# Side-chain chemistry at a nanobody interface with a DUF5655 protein

A binder for this site has to satisfy three kinds of chemistry at once: an extended stretch of backbone that offers hydrogen bonds, a group of nonpolar side chains, and a neighbouring acidic patch. The target is a DUF5655 domain-containing protein from Pedobacter quisquiliarum, and the binder is a nanobody. All structures and binding effects described here are computed, not measured.

Target sequence: MTNMVFNDPQLAEFLSRKSAHSKLLLAHLVSAFDEIGEVHVHATKTMVGFRRRRNFAYIIQFGKGFIDFLLPFKEPFEDNLCFRKISQLPGEQTYNHHIRIMAAEDINEEVRFYMQKAYGLAD

Starting nanobody: QVQLQESGGGLVQAGGSLRLSCAASGSTSRIKVMGWYRQAPGKQRELVAVIGRIMEIYADSVKGRFTISRDNAKNTVYLQMDSLRPEDTAVYYCNAKESFFSTEEYWGQGTQVTVSS

Predicted structure:
Amino acid sequence: MTNMVFNDPQLAEFLSRKSAHSKLLLAHLVSAFDEIGEVHVHATKTMVGFRRRRNFAYIIQFGKGFIDFLLPFKEPFEDNLCFRKISQLPGEQTYNHHIRIMAAEDINEEVRFYMQKAYGLAD
Amino acid sequence: QVQLQESGGGLVQAGGSLRLSCAASGSTSRIKVMGWYRQAPGKQRELVAVIGRIMEIYADSVKGRFTISRDNAKNTVYLQMDSLRPEDTAVYYCNAKESFFSTEEYWGQGTQVTVSS
């Protein structure tokens, strides 16, 4: 797909220097969220955020061949293969669950389950 | 469950313009992505333009000449085709799906576009 035109100017500007592969991974992640429900996608200075009423998911890094995707929850969901790490924010009861997406198939059933859980909690 | 109705095709001289419309009806609440594909005689169906929530995608051959747009209230997608060339002659098919990479999709019956020199 050689001619992606992003329709939000701030998102387009944020993505302008990211690799073609990582932008394709973003498109796959957005496609997965579209199958779950209505989500607003936006750029900050450093991240892409996914929001219903509040932000419930983030892309915190766009690498050459990957994106680092983050789901914050109020409890750690340990013993799940899809999370490369779980980190706790200092002074908070929020646990950041990190998923590295390198290809479309990394957005598997387990990842989609937690995407749906984060979506539902952000109502 | 989703029905797609195309309109706007026809015969036009090279350099001219046409506007295609595709109205979706039925169970459309889950349809997030709509677009246009085309098939010339003896060729495979190819993507022309697709519109989703955060982006539009265009084939290289139509970039700058064709514009996709969408009226969500009417569940209708449009393809404005300007600077038409004889090689744009094809049957144009409307397509709808739940997400950009969904394998389940709905197709219209197609509308003929013929560009004469």
């Amino acid at each position: 797909m050689t001619n992606m035109v992003f329709n939000d100017p701030q998102l387009a500007e944020f993505l302008s220097r990211k690799s073609a592969h990582s932008k394709l991974l973003l498109a796959h992640l957005v496609s997965a969220f579209d199958e779950i429900g209505e989500v607003h996608v936006h750029a900050t200075k450093t991240m892409v955020g996914f929001r219903r009423r509040r932000n419930f998911a983030y892309i915190i890094q766009f690498g050459k061949g990957f994106i680092d995707f983050l789901l914050p929850f109020k409890e750690p969901f340990e013993d799940n293969l899809c999370f490369r790490k779980i980190s706790q924010l200092p002074g908070e009861q929020t646990y950041n669950h990190h998923i590295r997406i390198m290809a479309a198939e990394d957005i598997n059933e387990e990842v989609r389950f937690y995407m749906q859980k984060a979506y539902g909690l952000a109502d | 469950q989703v029905q797609l109705q195309e309109s706007g095709g026809g015969l036009v001289q090279a350099g001219g313009s046409l506007r295609l419309s595709c109205a979706a009806s039925g169970s459309t609440s889950r349809i997030k992505v709509m677009g246009w594909y085309r098939q010339a005689p003896g060729k495979q169906r190819e993507l022309v333009a697709v519109i989703g929530r955060i982006m539009e995608i265009y084939a290289d051959s139509v970039k700058g000449r064709f514009t996709i747009s969408r009226d969500n209230a009417k569940n209708t997608v449009y393809l404005q085709m300007d600077s038409l060339r004889p090689e744009d002659t094809a049957v144009y098919y409307c397509n709808a799906k739940e997400s950009f990479f969904s394998t389940e999709e709905y197709w219209g019956q197609g509308t003929q576009v013929t560009v004469s020199s």

Numbering is sequential along each chain. In the starting model, the binder's CDR2 pairs with the backbone of target N3, V5 and N7, while binder I54 and M55 meet nonpolar target residues including F6, A27 and V30. Binder R53 forms salt bridges with target D34 and E38, and CDR3 lies against the target helix from A27 to E35. Each round modifies the running best and is compared with it.

## CDR2 and the CDR3 contacts along the helix

Round 1 combines G52K, E98L and F101L, and comes out behind in the prediction. Binder F101 originally rests against target M1, A27, H28 and S31, and binder E98 against target E35. None of the new residues holds a steady contact, and binder S99 also lets go of target S31. Leucine may be too small to replace the ring, although the three effects cannot be separated.

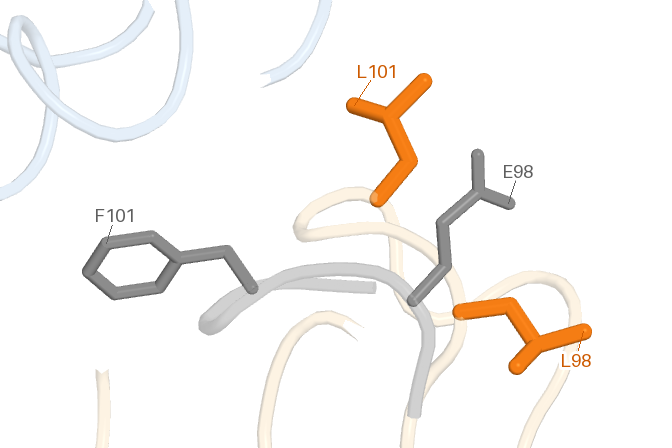
F101L and E98L with the old binder laid onto the new pose, old side chains in gray and new ones in orange; target residues, blue in close-ups, are too distant to be drawn here. The close-ups each come from a single predicted structure, whose polar contacts are dashed; the text goes by what most predictions agree on, which may be fewer bonds.

With I57V, S99R and F101Y in round 2, the modelled interaction gets much weaker. The variant has no reliable placement, so its contacts cannot be read. Binder S99 normally hydrogen-bonds to target S31 and E35, and a long arginine may fit poorly there despite its complementary charge.

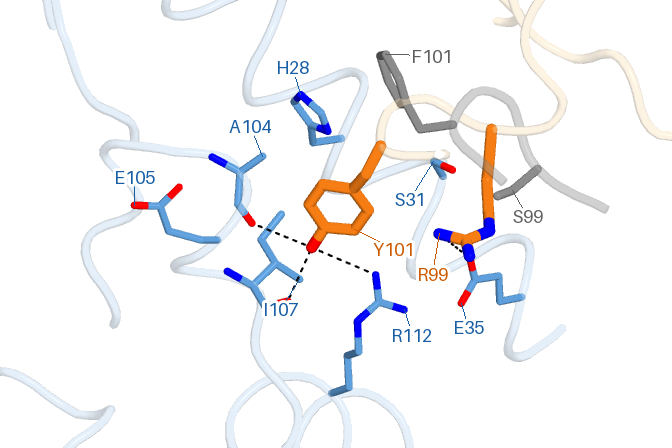
F101Y and S99R, with target residues including H28, S31, E35 and R112.

In round 3, R53N with Y58Q is predicted to be strongly deleterious. Again no dependable pose emerges. Asparagine cannot reproduce the salt bridges from binder R53 to target D34 and E38, and glutamine lacks the ring that binder Y58 lays against target V5. Either loss could contribute.

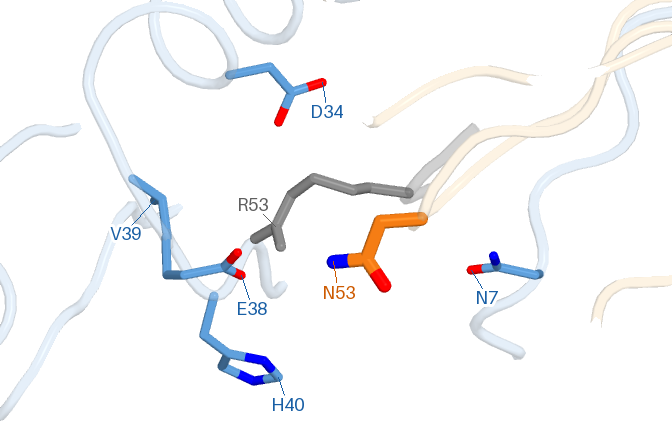
R53N laid onto the earlier design's pose, with target N7, D34, E38 and V39.

Round 4 pairs I54N with F100I and is predicted to be neutral. Binder N54 keeps the backbone bond to target N7 and the contact with V41, but trades packing against target F6, L11 and V30 for hydrogen bonds to the backbone of V39 and V41. These bonds may compensate for the lost nonpolar contact. Binder position 100 leaves target M1 and only grazes S31. Neither substitution is kept.

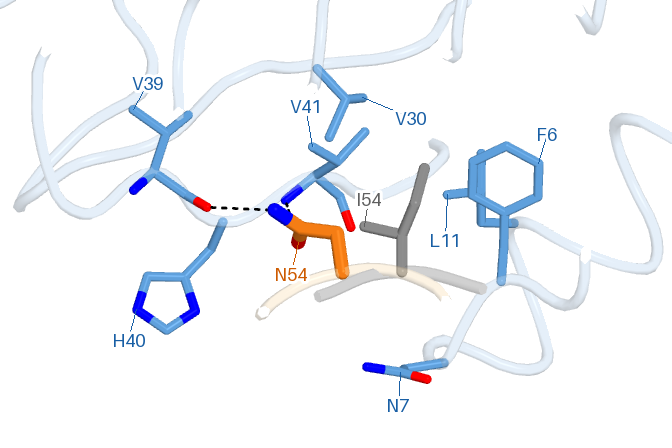
I54N among target F6, N7, L11, V30, V39 and V41.

G52A and F101Y, in round 5, come out behind in the prediction. Binder A52 makes no lasting contact, and the pose shifts. Binder Y101 hydrogen-bonds to the backbone of target H28 and reaches A32 and R112 in place of M1 and A27, while binder K32 and E98 lose their packing against target D34 and E35. The added hydroxyl may favor a different position along the helix.

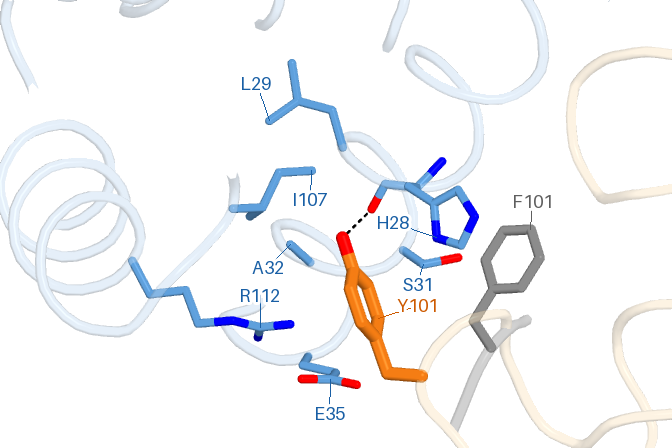
F101Y with target H28, S31, A32 and R112.

## The CDR2 strand and the target's N-terminal segment

Round 6 makes the single substitution E56M, and the modelled interaction gets stronger. Binder position 56 retains its backbone bond to target V5, and the methionine now also lies against target V5 and N7. A flexible, uncharged side chain plausibly covers this surface without the cost of stripping water from a carboxylate. E56M is carried forward in the new running best.

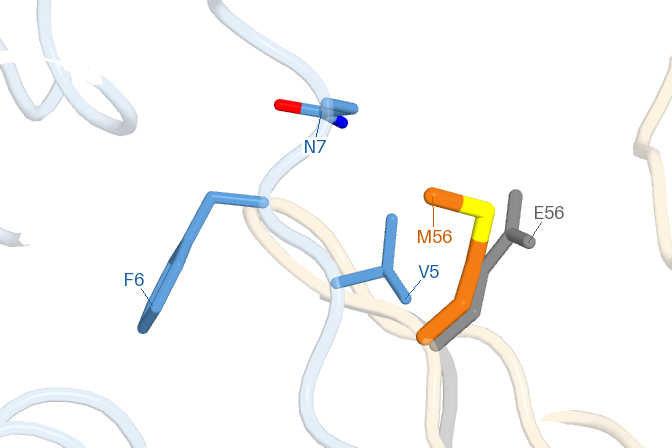
E56M beside target V5, F6 and N7.

Round 7 introduces R30Y, Y58H and A59V, a set predicted to be very harmful. Binder H58 keeps a hydrogen bond to target N3 but loses the backbone pairing with it, and both H58 and binder M56 lack packing against target V5. Binder positions 30 and 59 have little contact before or after, so a loosened strand seems the likeliest explanation.

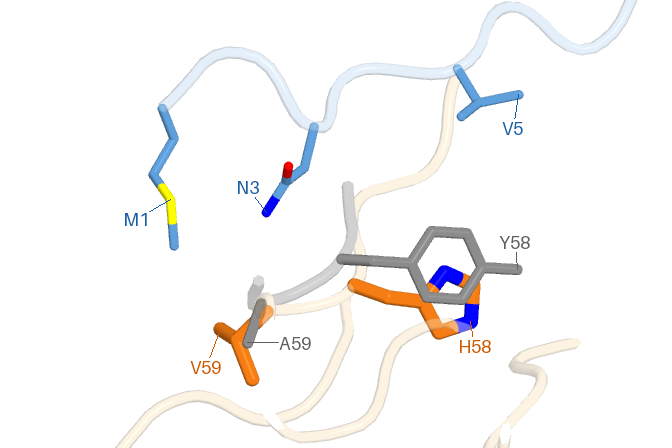
Y58H and A59V with target M1, N3 and V5.

In round 8, R53G, I54L and A59N come out far behind in the prediction. Glycine gives up the arginine's salt bridge to target D34 and its hydrogen bonds to target N7 and V39. Binder L54 still meets target V30 and V41 but no longer F6 or L11, and binder N59 merely brushes target M1. New contacts at the target's extreme N terminus apparently do not make up the difference.

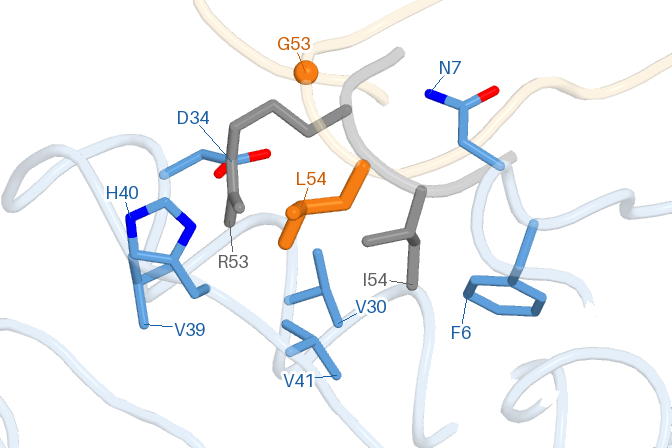
I54L and R53G with target F6, N7, V30, D34 and V41.

Round 9 places three leucines through I54L, M56L and I57L, and the modelled interaction becomes much weaker. The backbone bonds to target V5 and N7 persist, but binder L54 again misses target F6 and L11, and binder L56 loses target N7. Binder L57 touches target N3 in place of M1. Because all three positions remain nonpolar, the result suggests that shape matters along this strand as well as hydrophobicity.

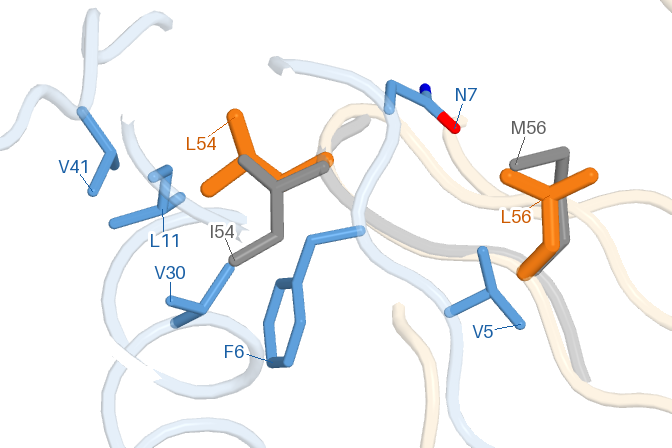
I54L and M56L with target V5, F6, N7, L11, V30 and V41.

## Around target S31, D34 and E35

F100R and S102G, in round 10, are predicted to be deleterious. Both original residues are barely in contact with the target. Binder R100 gains a backbone hydrogen bond to target S31 but no salt bridge, and binder G102 stays peripheral. The contacts do not explain the result well, though glycine could make the loop more costly to order.

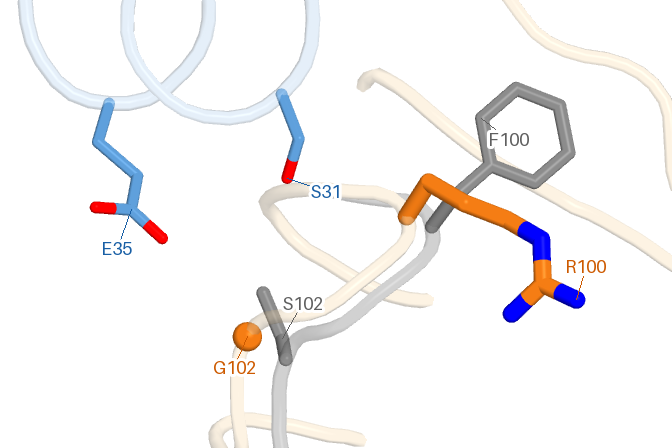
F100R and S102G near target S31 and E35.

Round 11 brings R53H and Y58F, which together are predicted to be beneficial. Binder H53 replaces the salt bridge to target D34 with a hydrogen bond and settles against target V30 and V39. A compact polar ring may suit this boundary between acidic and nonpolar surface. Binder F58 preserves the backbone pairing with target N3 and the packing against V5, suggesting that the hydroxyl is dispensable. Both substitutions join E56M in the running best.

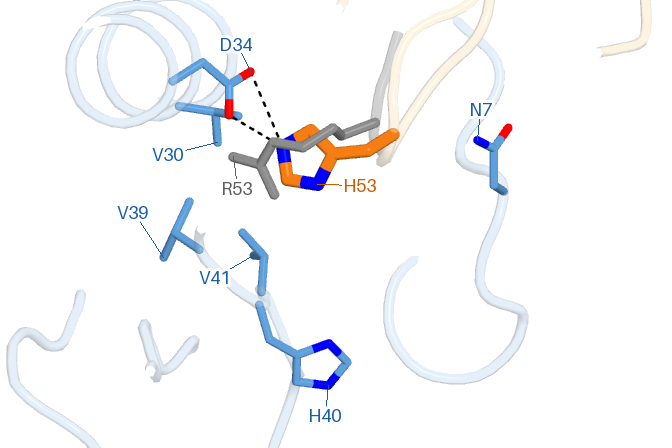
R53H with target N7, V30, D34 and V39.

Round 12 applies the reversions H53R and F58Y along with A59N, and comes out behind in the prediction. Arginine recovers the salt bridge to target D34 but loses the packing against V30 and V39, and the backbone bond from binder G52 to target N7 disappears. Binder N59 hardly reaches target T2. This agrees with round 11, although A59N may have an effect of its own.

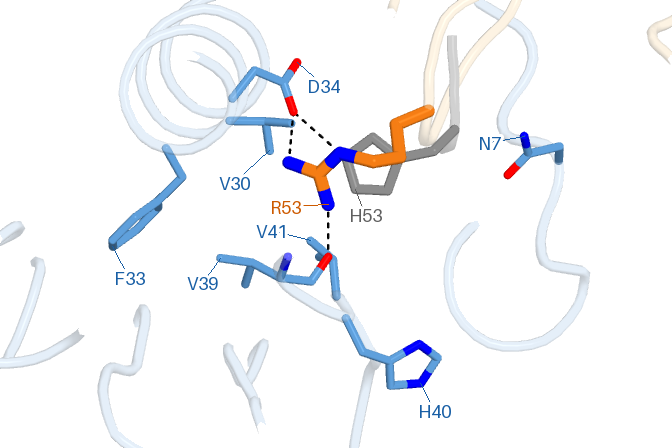
H53R with target N7, V30, F33, D34 and V39.

## The nonpolar patch and the adjoining helix

In round 13, M55P and F58H make the modelled interaction much weaker. No trustworthy pose remains. Binder M55 normally contacts target M4, F6 and A27, and proline would both shorten that reach and constrain the backbone between two residues that pair with the target. Histidine at binder position 58, also present in round 7, may add to the loss.

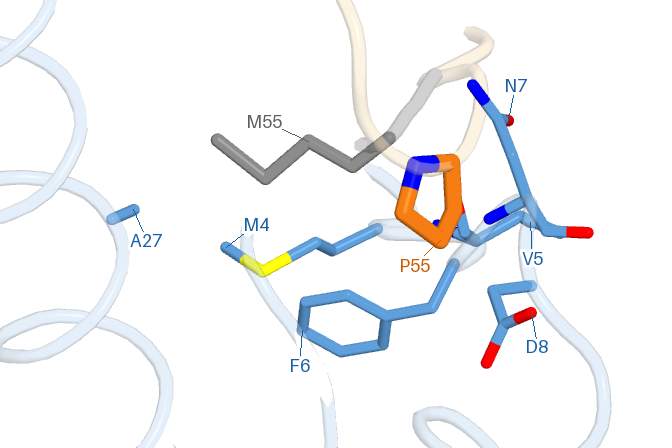
M55P laid onto the earlier design's pose, with target M4, F6, N7 and A27.

Round 14 combines G52Y, M55F and S99V, and comes out ahead in the prediction. Where glycine offers only a backbone bond to target N7, binder Y52 adds packing against target V30 and D34 and hydrogen bonds to D34 and the backbone of S31. Binder F55 meets the same target residues as methionine does. Binder V99 gives up the serine's hydrogen bonds and rests against target D34 and E35, while binder F101 extends to target L24. The tyrosine's gains are the most conspicuous, but its share is not isolated. All three substitutions enter the running best.

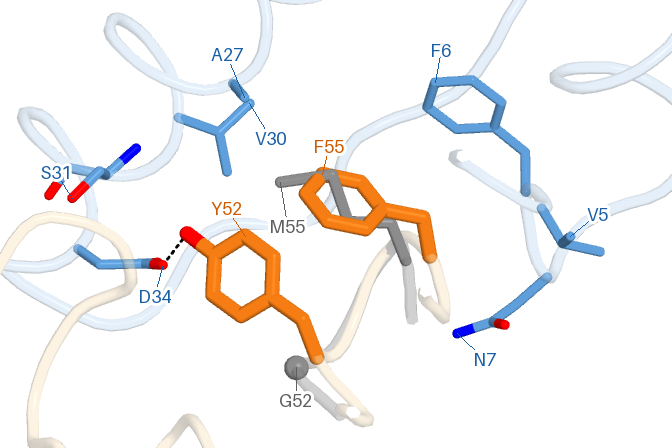
M55F and G52Y with target F6, N7, A27, V30, S31 and D34.

The round 15 set, H53F, V99L and F100A, is predicted to be strongly deleterious. Binder F53 contacts target V30, V39 and V41 but cannot hydrogen-bond to D34. Binder L99 and A100 only skim the helix, and binder Y52 loses its contacts with target N7 and V30. Extra nonpolar contact at position 53 does not appear to offset these losses.

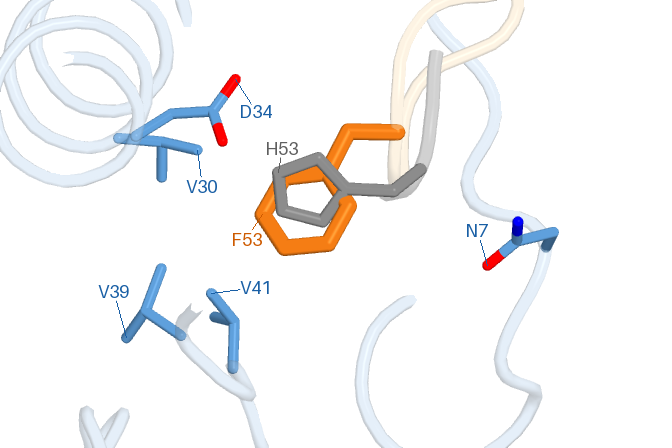
H53F with target N7, V30, D34, V39 and V41.

Round 16 tests F55Q alone, and it is predicted to be very harmful. The phenylalanine sits against target M4, F6 and A27, whereas the glutamine variant cannot be placed with confidence. The likely reason is that these nonpolar side chains offer an amide no partners to replace the water it would shed.

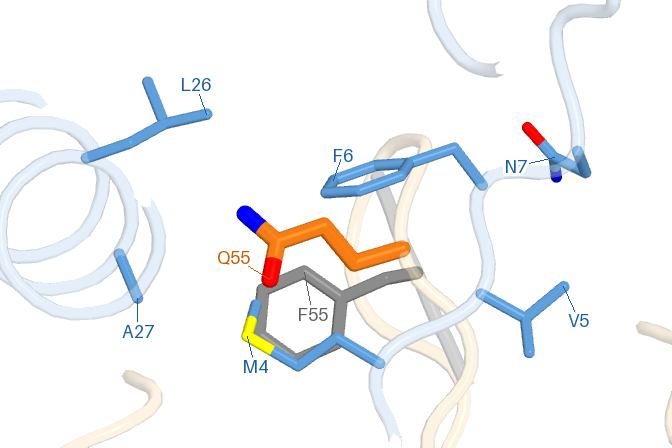
F55Q with target M4, F6, L26 and A27.

With I54V and F55Y, round 17 falls far behind in the prediction. Binder Y55 keeps the same neighbours, so its hydroxyl may be poorly accommodated in nonpolar surroundings. Binder V54 retains the backbone bond to target N7 but contacts target D8 and L11 in place of V30 and V41. Binder F100 also loses its backbone bond to target S31. Either substitution could be responsible.

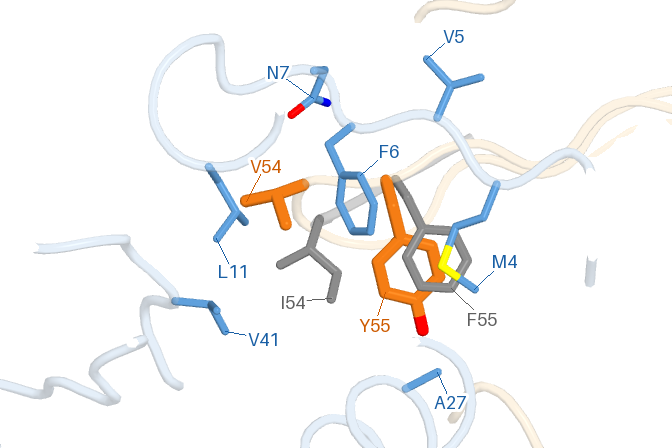
I54V and F55Y with target M4, F6, L11, A27 and V41.

Round 18 introduces F58M, F100M and F101Y, and the modelled interaction weakens greatly. There is no reliable pose to interpret. In the running best, binder F58 is only lightly engaged and F100 contributes a backbone bond, whereas F101 spans target L24, A27, H28 and S31. That makes F101Y a plausible cause, though it is never tested alone.

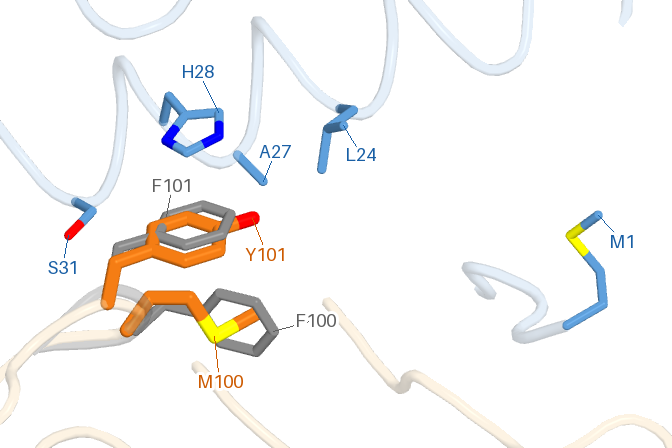
F101Y and F100M with target L24, A27, H28 and S31.

## The interface as a whole

The best design overall is the one from round 14, carrying G52Y, R53H, M55F, E56M, Y58F and S99V. It comes out far ahead of the starting nanobody in the prediction, and its interface is modelled with confidence.

Final nanobody: QVQLQESGGGLVQAGGSLRLSCAASGSTSRIKVMGWYRQAPGKQRELVAVIYHIFMIFADSVKGRFTISRDNAKNTVYLQMDSLRPEDTAVYYCNAKEVFFSTEEYWGQGTQVTVSS

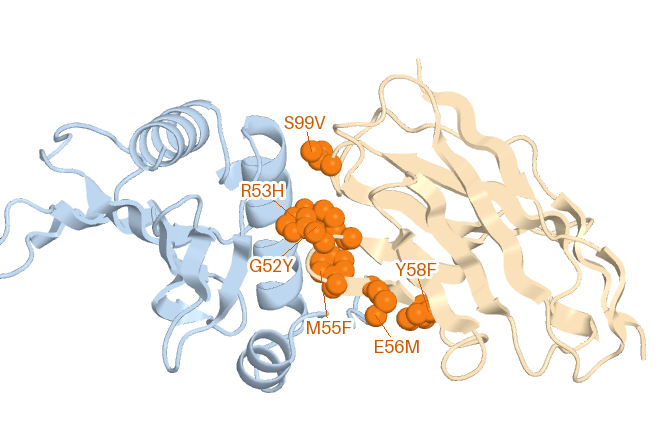
The whole final complex, with the target in pale blue, the binder in pale orange and the side chains that differ from the start as orange spheres.

The predictions favor a CDR2 that pairs its backbone with target V5 and N7 and covers the adjacent nonpolar surface. The clearest evidence comes from single substitutions: methionine is preferred to glutamate at binder position 56, and phenylalanine is strongly preferred to glutamine at 55, against target M4, F6 and A27. Methionine also serves at 55. Isoleucine suits binder position 54, where asparagine appears tolerated, perhaps because it bonds to the target backbone.

Near target D34, the favored designs use rings that can also hydrogen-bond, with tyrosine at binder position 52 and histidine at 53. They have phenylalanine at binder position 58, a small residue such as valine at 99 beside target E35, and phenylalanine at 101 along the helix.

The predictions argue against polar residues or proline at binder position 55, leucine or valine at 54, a residue at 53 that cannot bond to target D34, loss of the six-membered ring at 58, and leucine or tyrosine at 101. Apart from F55Q, these cautions rest on combined substitutions and are correspondingly less certain.